The target is bacterial ribonuclease 3: MKSGAIGRFLEKKGLSGSKEIEEALTHKSAELPHYERLEFLGDAVIGLVVSEFLYENFYHEDVGEMARLKGYLVSRDVLYRIGVKNRIAEAAKTGNTLKRAEIRKNKNIVSDMVESVIGAVYLLLGLEETRALINTVYSSEYKLIKKKRDLGDYKSELQMKSLGAGYGLPEYTITKSAGKEHSKRFYVAAGINGIIRGRGSGASLKEAEQSAAKQALKKHF

The starting nanobody, numbered sequentially along its chain: QLQLVETGGGLVKPGGSLRLSCVVSGFTVSSYIMAWVRQAPGKELEWVSSINPILDETYYEDSVKGRFTISTDNAKNTLYLQMSSLKPEDTAVYYCARQLYGGPSDLSALVHWGQGTQVTVSS

Modelled complex:
């Protein structure tokens, strides 16, 4: 655990020997205070922080898609990968009936211990420090879903380049909508500094804006 | 309401030093990875440096290593870039931004940008 982000954080904060962290890493087979209650708390804290990430960075998605992404991010598979990367099984305390090799392969135990450590950090240091730790350990997963979403996200790219050039935020204007209710087409202009830089269309406003941003990027960046 | 405001730019001679400041409101600077980027005249945006204050990890673009130092002052909610041994090639508008994920970054990881501060290195 010492080489992973969780272990390095705990050492930096002087928490490695704390009662809460030892409890968070203790399986019920050890007949000691164990991680179950801290896991319950940690689940809620992870859910909050992951929801904040989606709210701030996936604002173009409907709530159904945000809920699906949250379900992925808080899944046992994701928590298990985080726990493996942080070698959480190596720090586990267990009774005589449960071997370390069994813990390493048990997605439920490894994922529960990630949550319980987060719950303990929350109790000891509060939400801001815990948010920072969660965002650090989720970094690879955040990158994965952001990159997959950003394929073709020309609006975000245009904004970054426009701000970087000192032109301010792009503005999008609906110029026309046409067609029957079930086959509507939207036409959008992308403006920078009051000058139209790109035009686009799509079956939705989102698509039309992305199309307009793509043209603006091609012409001016 | 998130706001990042860069200050501390200006005109400086080659070999000189400047300290850029990025005052943050609306979020706690120590809870996020923070970055400096720059854009030289006629050039594309270039990542300069990042800091993860939770792990004390800092990263630098190769051309600024040993000359630039990124840091935070959590009490003032402020990000800094200490620049020394400045060269004409360092002339750019410098921006601070919040970085979405860790490590040396491509620009697509950067969100919530400041408005920038001009640094000019000239005889």
């Amino acid at each position: 655990m010492k080489s992973g982000a969780i272990g390095r954080f705990l050492e930096k904060k002087g928490l490695s020997g704390s009662k809460e962290i030892e409890e968070a890493l203790t399986h019920k087979s050890a007949e000691l205070p164990h991680y179950e209650r801290l896991e319950f708390l940690g689940d809620a804290v992870i859910g909050l922080v992951v929801s904040e990430f989606l709210y701030e960075n996936f604002y173009h998605e409907d709530v159904g898609e945000m809920a699906r992404l949250k379900g992925y991010l808080v899944s046992r598979d994701v928590l298990y990968r985080i726990g493996v990367k942080n070698r959480i099984a190596e720090a586990a305390k267990t009774g005589n009936t449960l071997k370390r090799a069994e813990i390493r392969k048990n997605k439920n135990i490894v994922s529960d211990m990630v949550e319980s450590v987060i719950g303990a950090v929350y109790l000891l240091l509060g939400l801001e420090e815990t948010r920072a730790l969660i965002n650090t350990v989720y970094s690879s997963e955040y990158k994965l879903i952001k990159k997959k979403r950003d394929l073709g996200d020309y609006k975000s790219e245009l904004q970054m380049k426009s701000l970087g050039a000192g032109y301010g935020l792009p503005e999008y204007t609906i110029t026309k909508s046409a067609g029957k209710e079930h086959s509507k087409r939207f036409y959008v202009a992308a403006g920078i500094n009051g000058i139209i830089r790109g035009r686009g269309s799509g079956a939705s406003l989102k698509e039309a804006e992305q199309s307009a941003a793509k043209q603006a990027l091609k012409k001016h960046f | 309401q998130l706001q990042l405001v860069e200050t501390g730019g200006g005109l400086v001679k080659p070999g000189g030093s400047l300290r850029l400041s990025c005052v943050v409101s609306g979020f706690t600077v120590s809870s996020y990875i923070m970055a400096w980027v720059r854009q030289a005249p006629g050039k594309e945006l270039e990542w300069v440096s990042s800091i993860n204050p939770i792990l004390d990890e800092t990263y630098y673009e190769d051309s600024v290593k040993g000359r630039f130092t990124i840091s935070t002052d959590n009490a003032k909610n402020t990000l800094y870039l200490q620049m020394s041994s400045l060269k004409p090639e360092d002339t750019a508008v410098y921006y601070c931004a919040r970085q979405l994920y860790g490590g040396p970054s491509d620009l697509s990881a950067l969100v919530h940008w400041g408005q920038g501060t001009q640094v000019t290195v000239s005889s």

All structures and binding outcomes here are computed predictions, with no measurements behind them.

Binder Gly102, in CDR3, hydrogen-bonds through its backbone to target Ser139. What is the expected effect of G102D on binding?

It is expected to enhance binding, and this variant becomes the parent. Asp102 keeps the backbone bond, and binder Ile54 gains contact with target Thr136. The acid may suit this lysine-rich stretch of the target, though it forms no salt bridge.

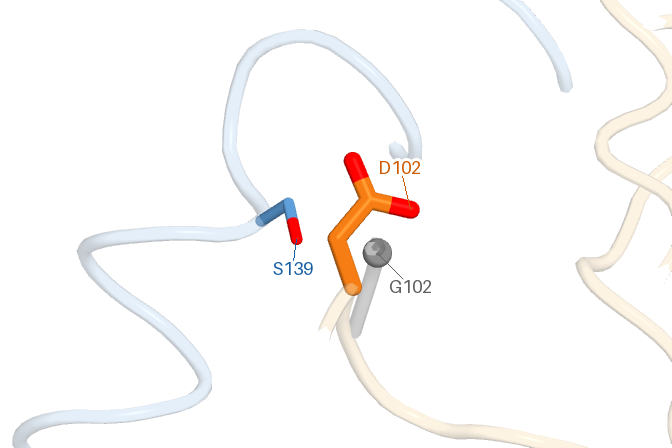
G102D beside target Ser139, with the old side chain gray, the new one orange and target residues blue. These views use one predicted model apiece and draw its polar contacts as dashes; some don't hold up in repeat predictions, and the text doesn't count them.

Binder Pro53 grazes target Lys12, and Asp106 forms a salt bridge with target Lys147. Does P53L/D106I outperform the parent?

No, it is predicted to underperform. Leu53 makes a backbone hydrogen bond to Lys12, but Ile106 finds no lasting partner, and binder Ser108 loses its bonds to target Lys146 and Lys147. Disrupting this polar cluster is the likely cost.

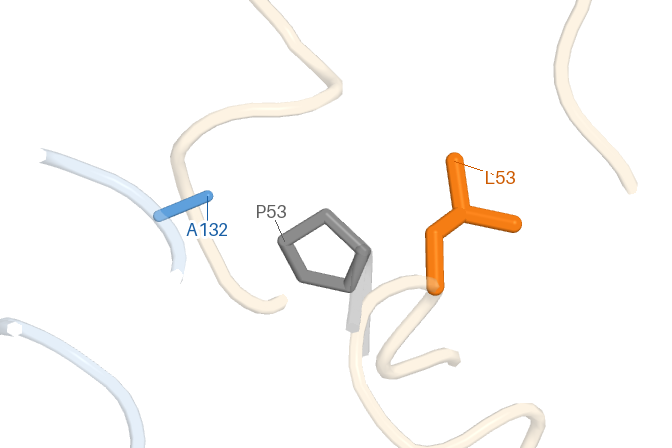
P53L with target Ala132.

Binder Tyr32 rests against target Arg131, and Tyr101 against target Ser139, Tyr142, Lys143 and Lys146. Tighter or looser after Y32F/Y101F?

Looser, by prediction. Both rings keep most of their packing, but Phe101 leaves Ser139, and polar contacts elsewhere with target Glu128 and Lys147 disappear. One or both hydroxyls may help position the loops.

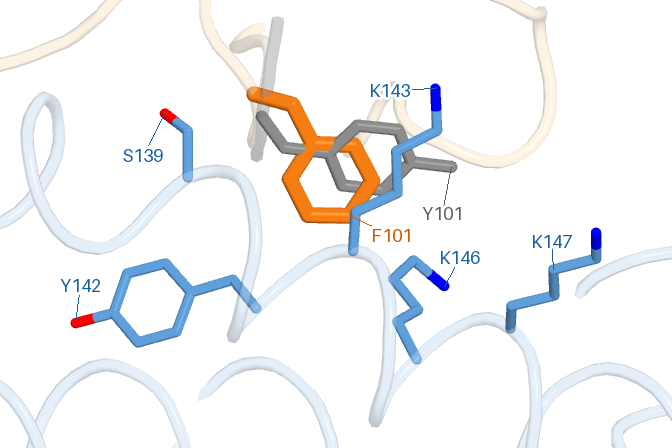
Y101F among target Ser139, Tyr142, Lys143, Lys146 and Lys147.

Binder Leu100 lies against target Phe53, Asn57 and Lys146, while the Asp102 backbone bonds to target Ser139. How should L100R/D102F affect binding?

It is expected to diminish binding. Neither new residue holds a contact, and the nanobody shifts on the target. Arginine probably fits poorly beside an aromatic ring and a lysine, although Phe102 may share the blame.

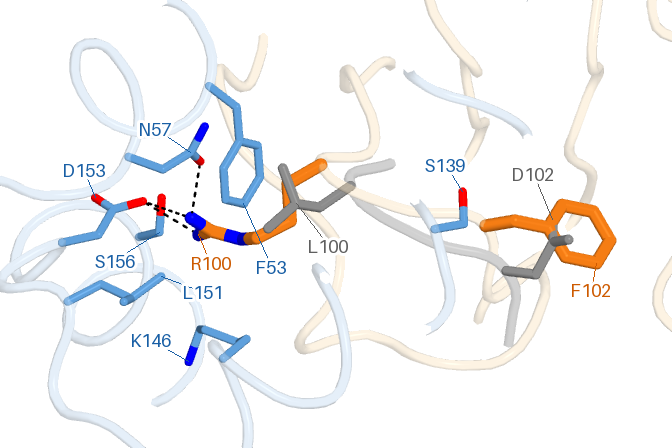
L100R/D102F with target residues including Phe53, Asn57, Ser139 and Lys146.

Binder Pro53, in CDR2, only brushes target Lys12. Is P53E an improvement on the parent?

No, predicted binding is on par, and the parent stays. Glu53 bonds to Lys12 through its backbone without forming a salt bridge, which suggests that the added charge contributes little.

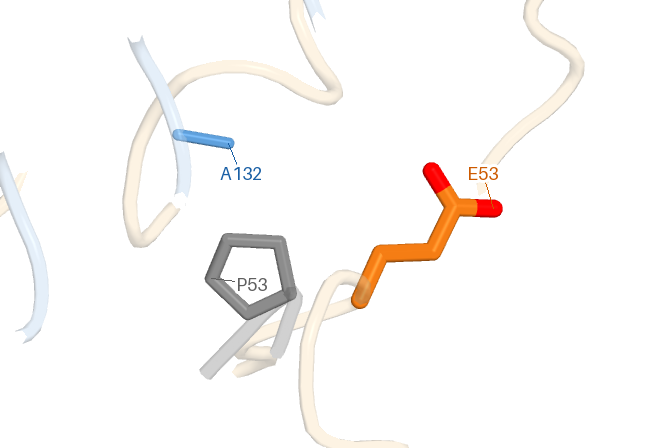
P53E with target Ala132.

Binder Pro53 has that same light contact, and Ser108 hydrogen-bonds to target Lys146 by its backbone and Lys147 by its side chain. Is binding tighter or looser with P53A/S108G?

Tighter in the prediction, so both substitutions join G102D in the parent. Ala53 still only skims target Lys12, and Gly108 keeps just the backbone bond. The contacts do not explain the gain; either substitution might let its loop settle more comfortably.

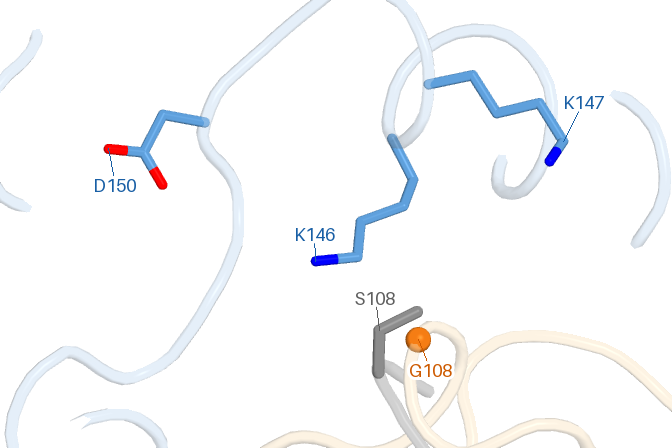
S108G near target Lys146, Lys147 and Asp150.

Binder Ile54 sits on a hydrophobic patch of target Phe9, Ala132 and Leu133, and Arg98 pairs with target Glu56. What effect is expected from I54M/R98H?

Binding is expected to fall sharply. Met54 keeps the patch and adds target Thr136, whereas His98 merely grazes target Asn57. Histidine is shorter and mostly neutral, so the lost salt bridge is the likelier cause, though this trial does not isolate it.

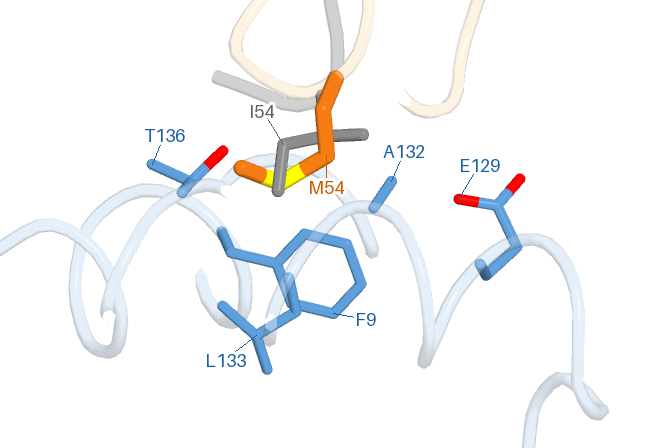
I54M among target Phe9, Glu129, Ala132, Leu133 and Thr136.

With binder Ile54 on that patch and the Gly108 backbone bonded to target Lys146, does I54V/G108R beat the parent?

No, it is predicted to bind less well, despite new framework contacts. Val54 gains a backbone bond to target Lys12 but no longer reaches target Leu133. Arg108 loses the backbone bond and only brushes target Lys146 and Asp150. Thinner packing and a positive charge near lysines could both hurt.

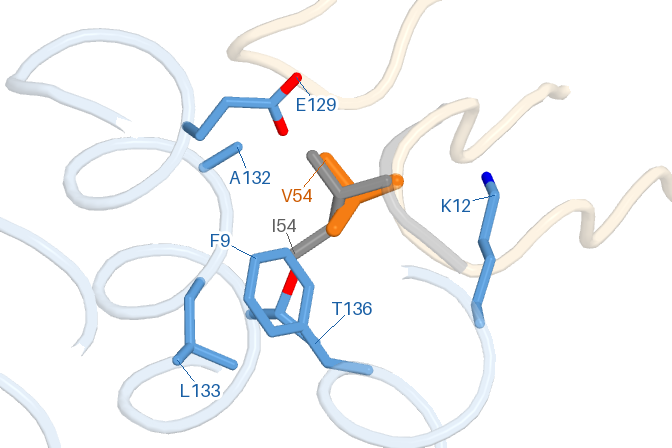
I54V with target residues including Phe9, Lys12, Ala132 and Leu133.

Binder Thr28 hydrogen-bonds to target Glu128, and Leu55 leans on target Arg8 and Phe9. Tighter or looser after T28V/L55D?

Neither, really, as modelled, so the parent is kept. Val28 touches Glu128 without the bond, Asp55 trades its packing for a backbone bond to target Lys12, and binder Ile54 reaches target Thr136. The gains and losses may cancel.

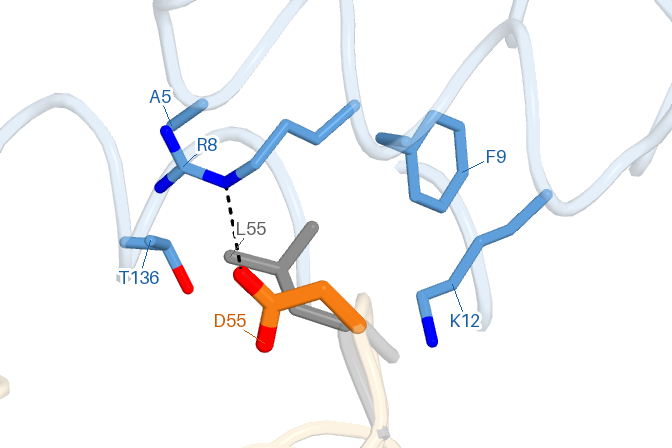
L55D near target Ala5, Arg8, Phe9, Lys12 and Thr136.

Binder Tyr32 lies along target Arg131 and Asn135, and Asp102 holds target Ser139 through its backbone. What should Y32R/D102W do to binding?

It is expected to weaken binding. Arg32 forms salt bridges with target Glu52 and Glu56 but sits close to the positive Arg131. Trp102 keeps the backbone bond and touches target Thr136. Repulsion, together with binder Ser31 losing hydrogen bonds, may outweigh the new pairings.

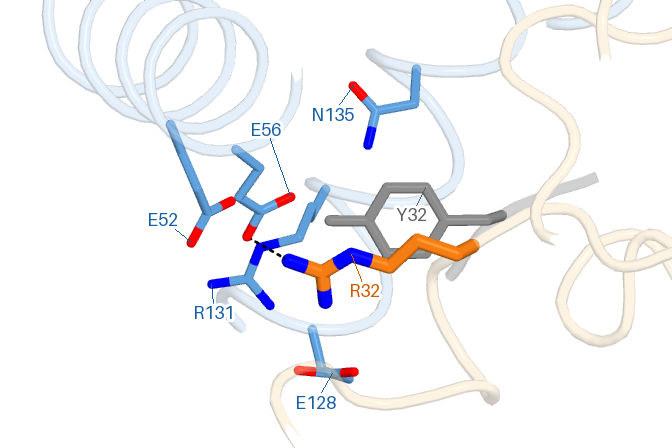
Y32R among target Glu52, Glu56, Glu128, Arg131 and Asn135.

Binder Leu100 presses against target Lys146, to which the Gly108 backbone also bonds. Does L100K/G108S outperform the parent?

No, it is predicted to do far worse. The nanobody adopts a different pose, with Lys100 scarcely reaching target Tyr55 and Glu56, and Ser108 holding no contact. Placing one lysine against another plausibly disfavors the original arrangement.

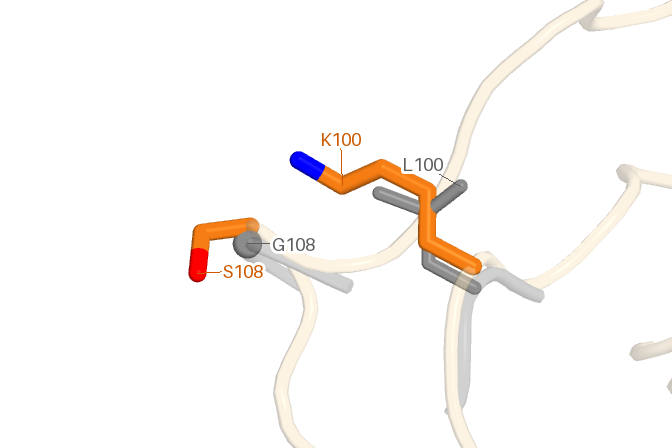
L100K/G108S, with the old binder laid onto the new pose and no target residue close enough to draw.

Binder Ile54 covers target Phe9, Ala132 and Leu133. Does I54Y tighten or loosen binding?

It loosens predicted binding. Tyr54 keeps Phe9 and Ala132 and hydrogen-bonds to target Thr136, but loses Leu133. The patch seems to suit isoleucine's branched shape better than a large ring with a polar tip.

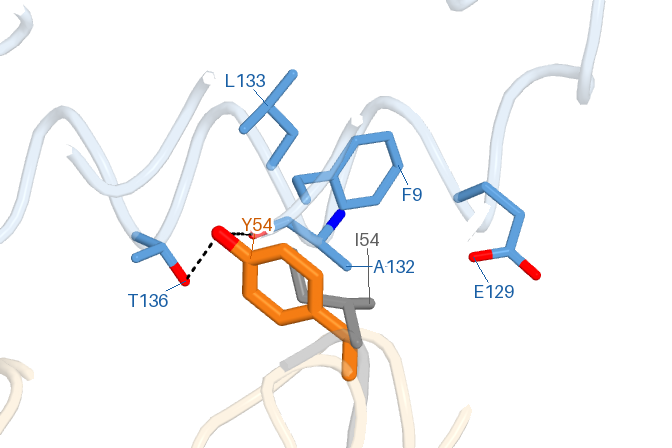
I54Y among target Phe9, Glu129, Ala132, Leu133 and Thr136.

Binder Leu100 rests on target Lys146. What is the expected effect of L100K alone?

It is expected to diminish binding greatly. Lys100 puts a positive charge beside Lys146, and contacts elsewhere with target Asn135 and Leu133 vanish. This substitution needs no help from G108S to do harm, and repulsion would fit every lysine or arginine variant tried here.

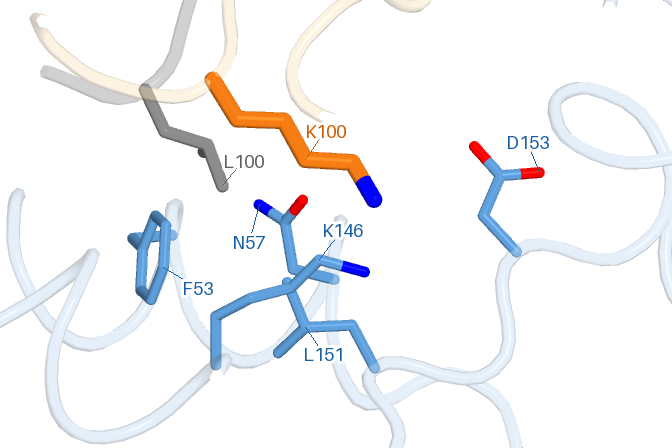
L100K near target Phe53, Asn57, Lys146, Leu151 and Asp153.

Binder Ser31 hydrogen-bonds to target Glu128 and Asn135 and touches Arg131, while binder His112 bonds to target Asn57. Is S31W/H112N better than the parent?

No, its computed binding is weaker. Trp31 lies against Glu128 and Arg131 without serine's hydrogen bonds, and binder Thr28 loses its own to Glu128. Asn112 makes a backbone bond to target Asp153. The bulky ring probably disrupts CDR1's polar network, though H112N may contribute.

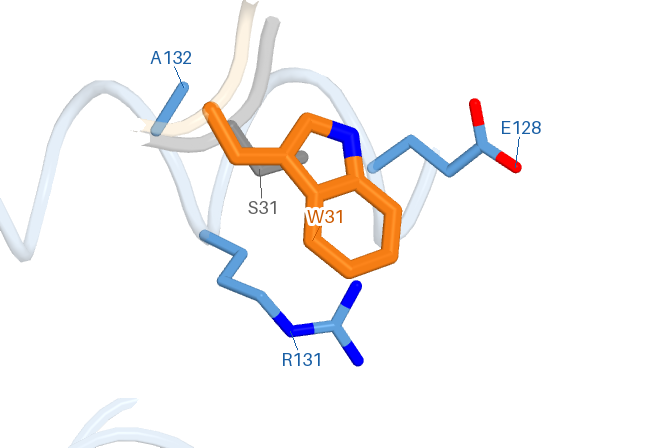
S31W beside target Glu128, Arg131 and Ala132.

Binder Asn52 hydrogen-bonds to target Thr136, and Gly103 has no stable partner on the target. Tighter or looser after N52P/G103D?

Tighter, by prediction, and both substitutions are kept. Pro52 gives up the bond, but binder Ala53 and Ile54 now touch target Ala132 and Thr136, respectively. Asp103 forms a salt bridge with target Lys143. The charge pair, closer CDR2 packing or both could account for the gain.

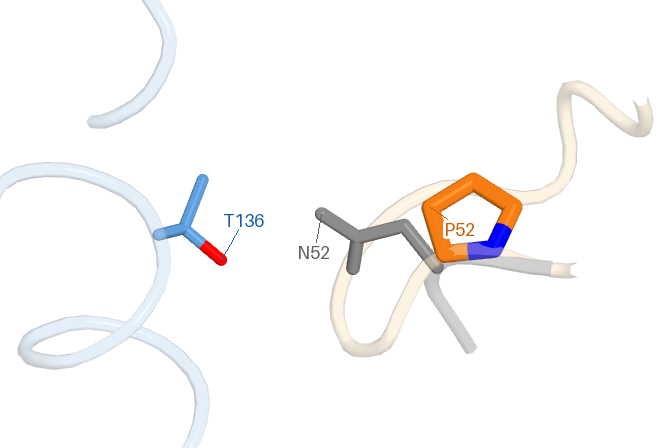
N52P beside target Thr136.

The best design overall carries N52P/P53A/G102D/G103D/S108G and is predicted to bind far better than the start: QLQLVETGGGLVKPGGSLRLSCVVSGFTVSSYIMAWVRQAPGKELEWVSSIPAILDETYYEDSVKGRFTISTDNAKNTLYLQMSSLKPEDTAVYYCARQLYDDPSDLGALVHWGQGTQVTVSS

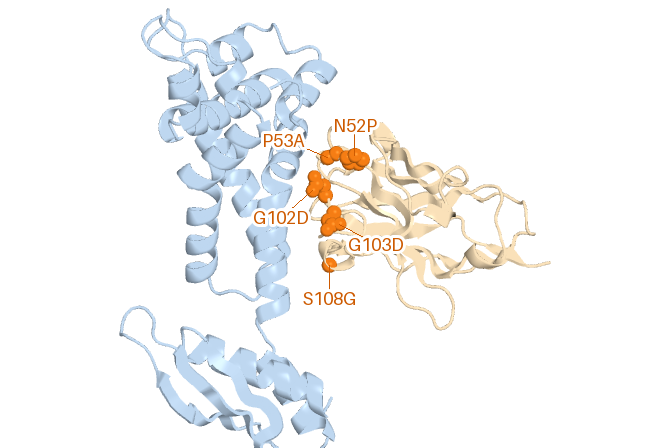
The whole final complex, with the target pale blue, the binder pale orange and side chains that differ from the start as orange spheres.

What does this target want from a binder?

The predictions favor aliphatic side chains at two binder positions: Ile54 on target Phe9, Ala132 and Leu133, and Leu100 against target Phe53, Tyr142 and Lys146. Complementary charges surround them in the confidently modelled interface. Binder Asp56, Glu57, Asp103 and Asp106 pair with target Lys12, Arg8, Lys143 and Lys147, respectively, and binder Arg98 pairs with target Glu56.

Elsewhere on the binder, the predictions favor a small hydrogen-bonding residue at 31, the tyrosine pair at 32 and 101, and aspartate at 102. Pro52, Ala53, Asp103 and Gly108 are supported only as parts of paired substitutions. Positive charge at 100 is the clearest thing to avoid, and tyrosine at 54 is also disfavored. Paired trials further caution against bulk at 31 and against removing the salt bridges at 98 and 106.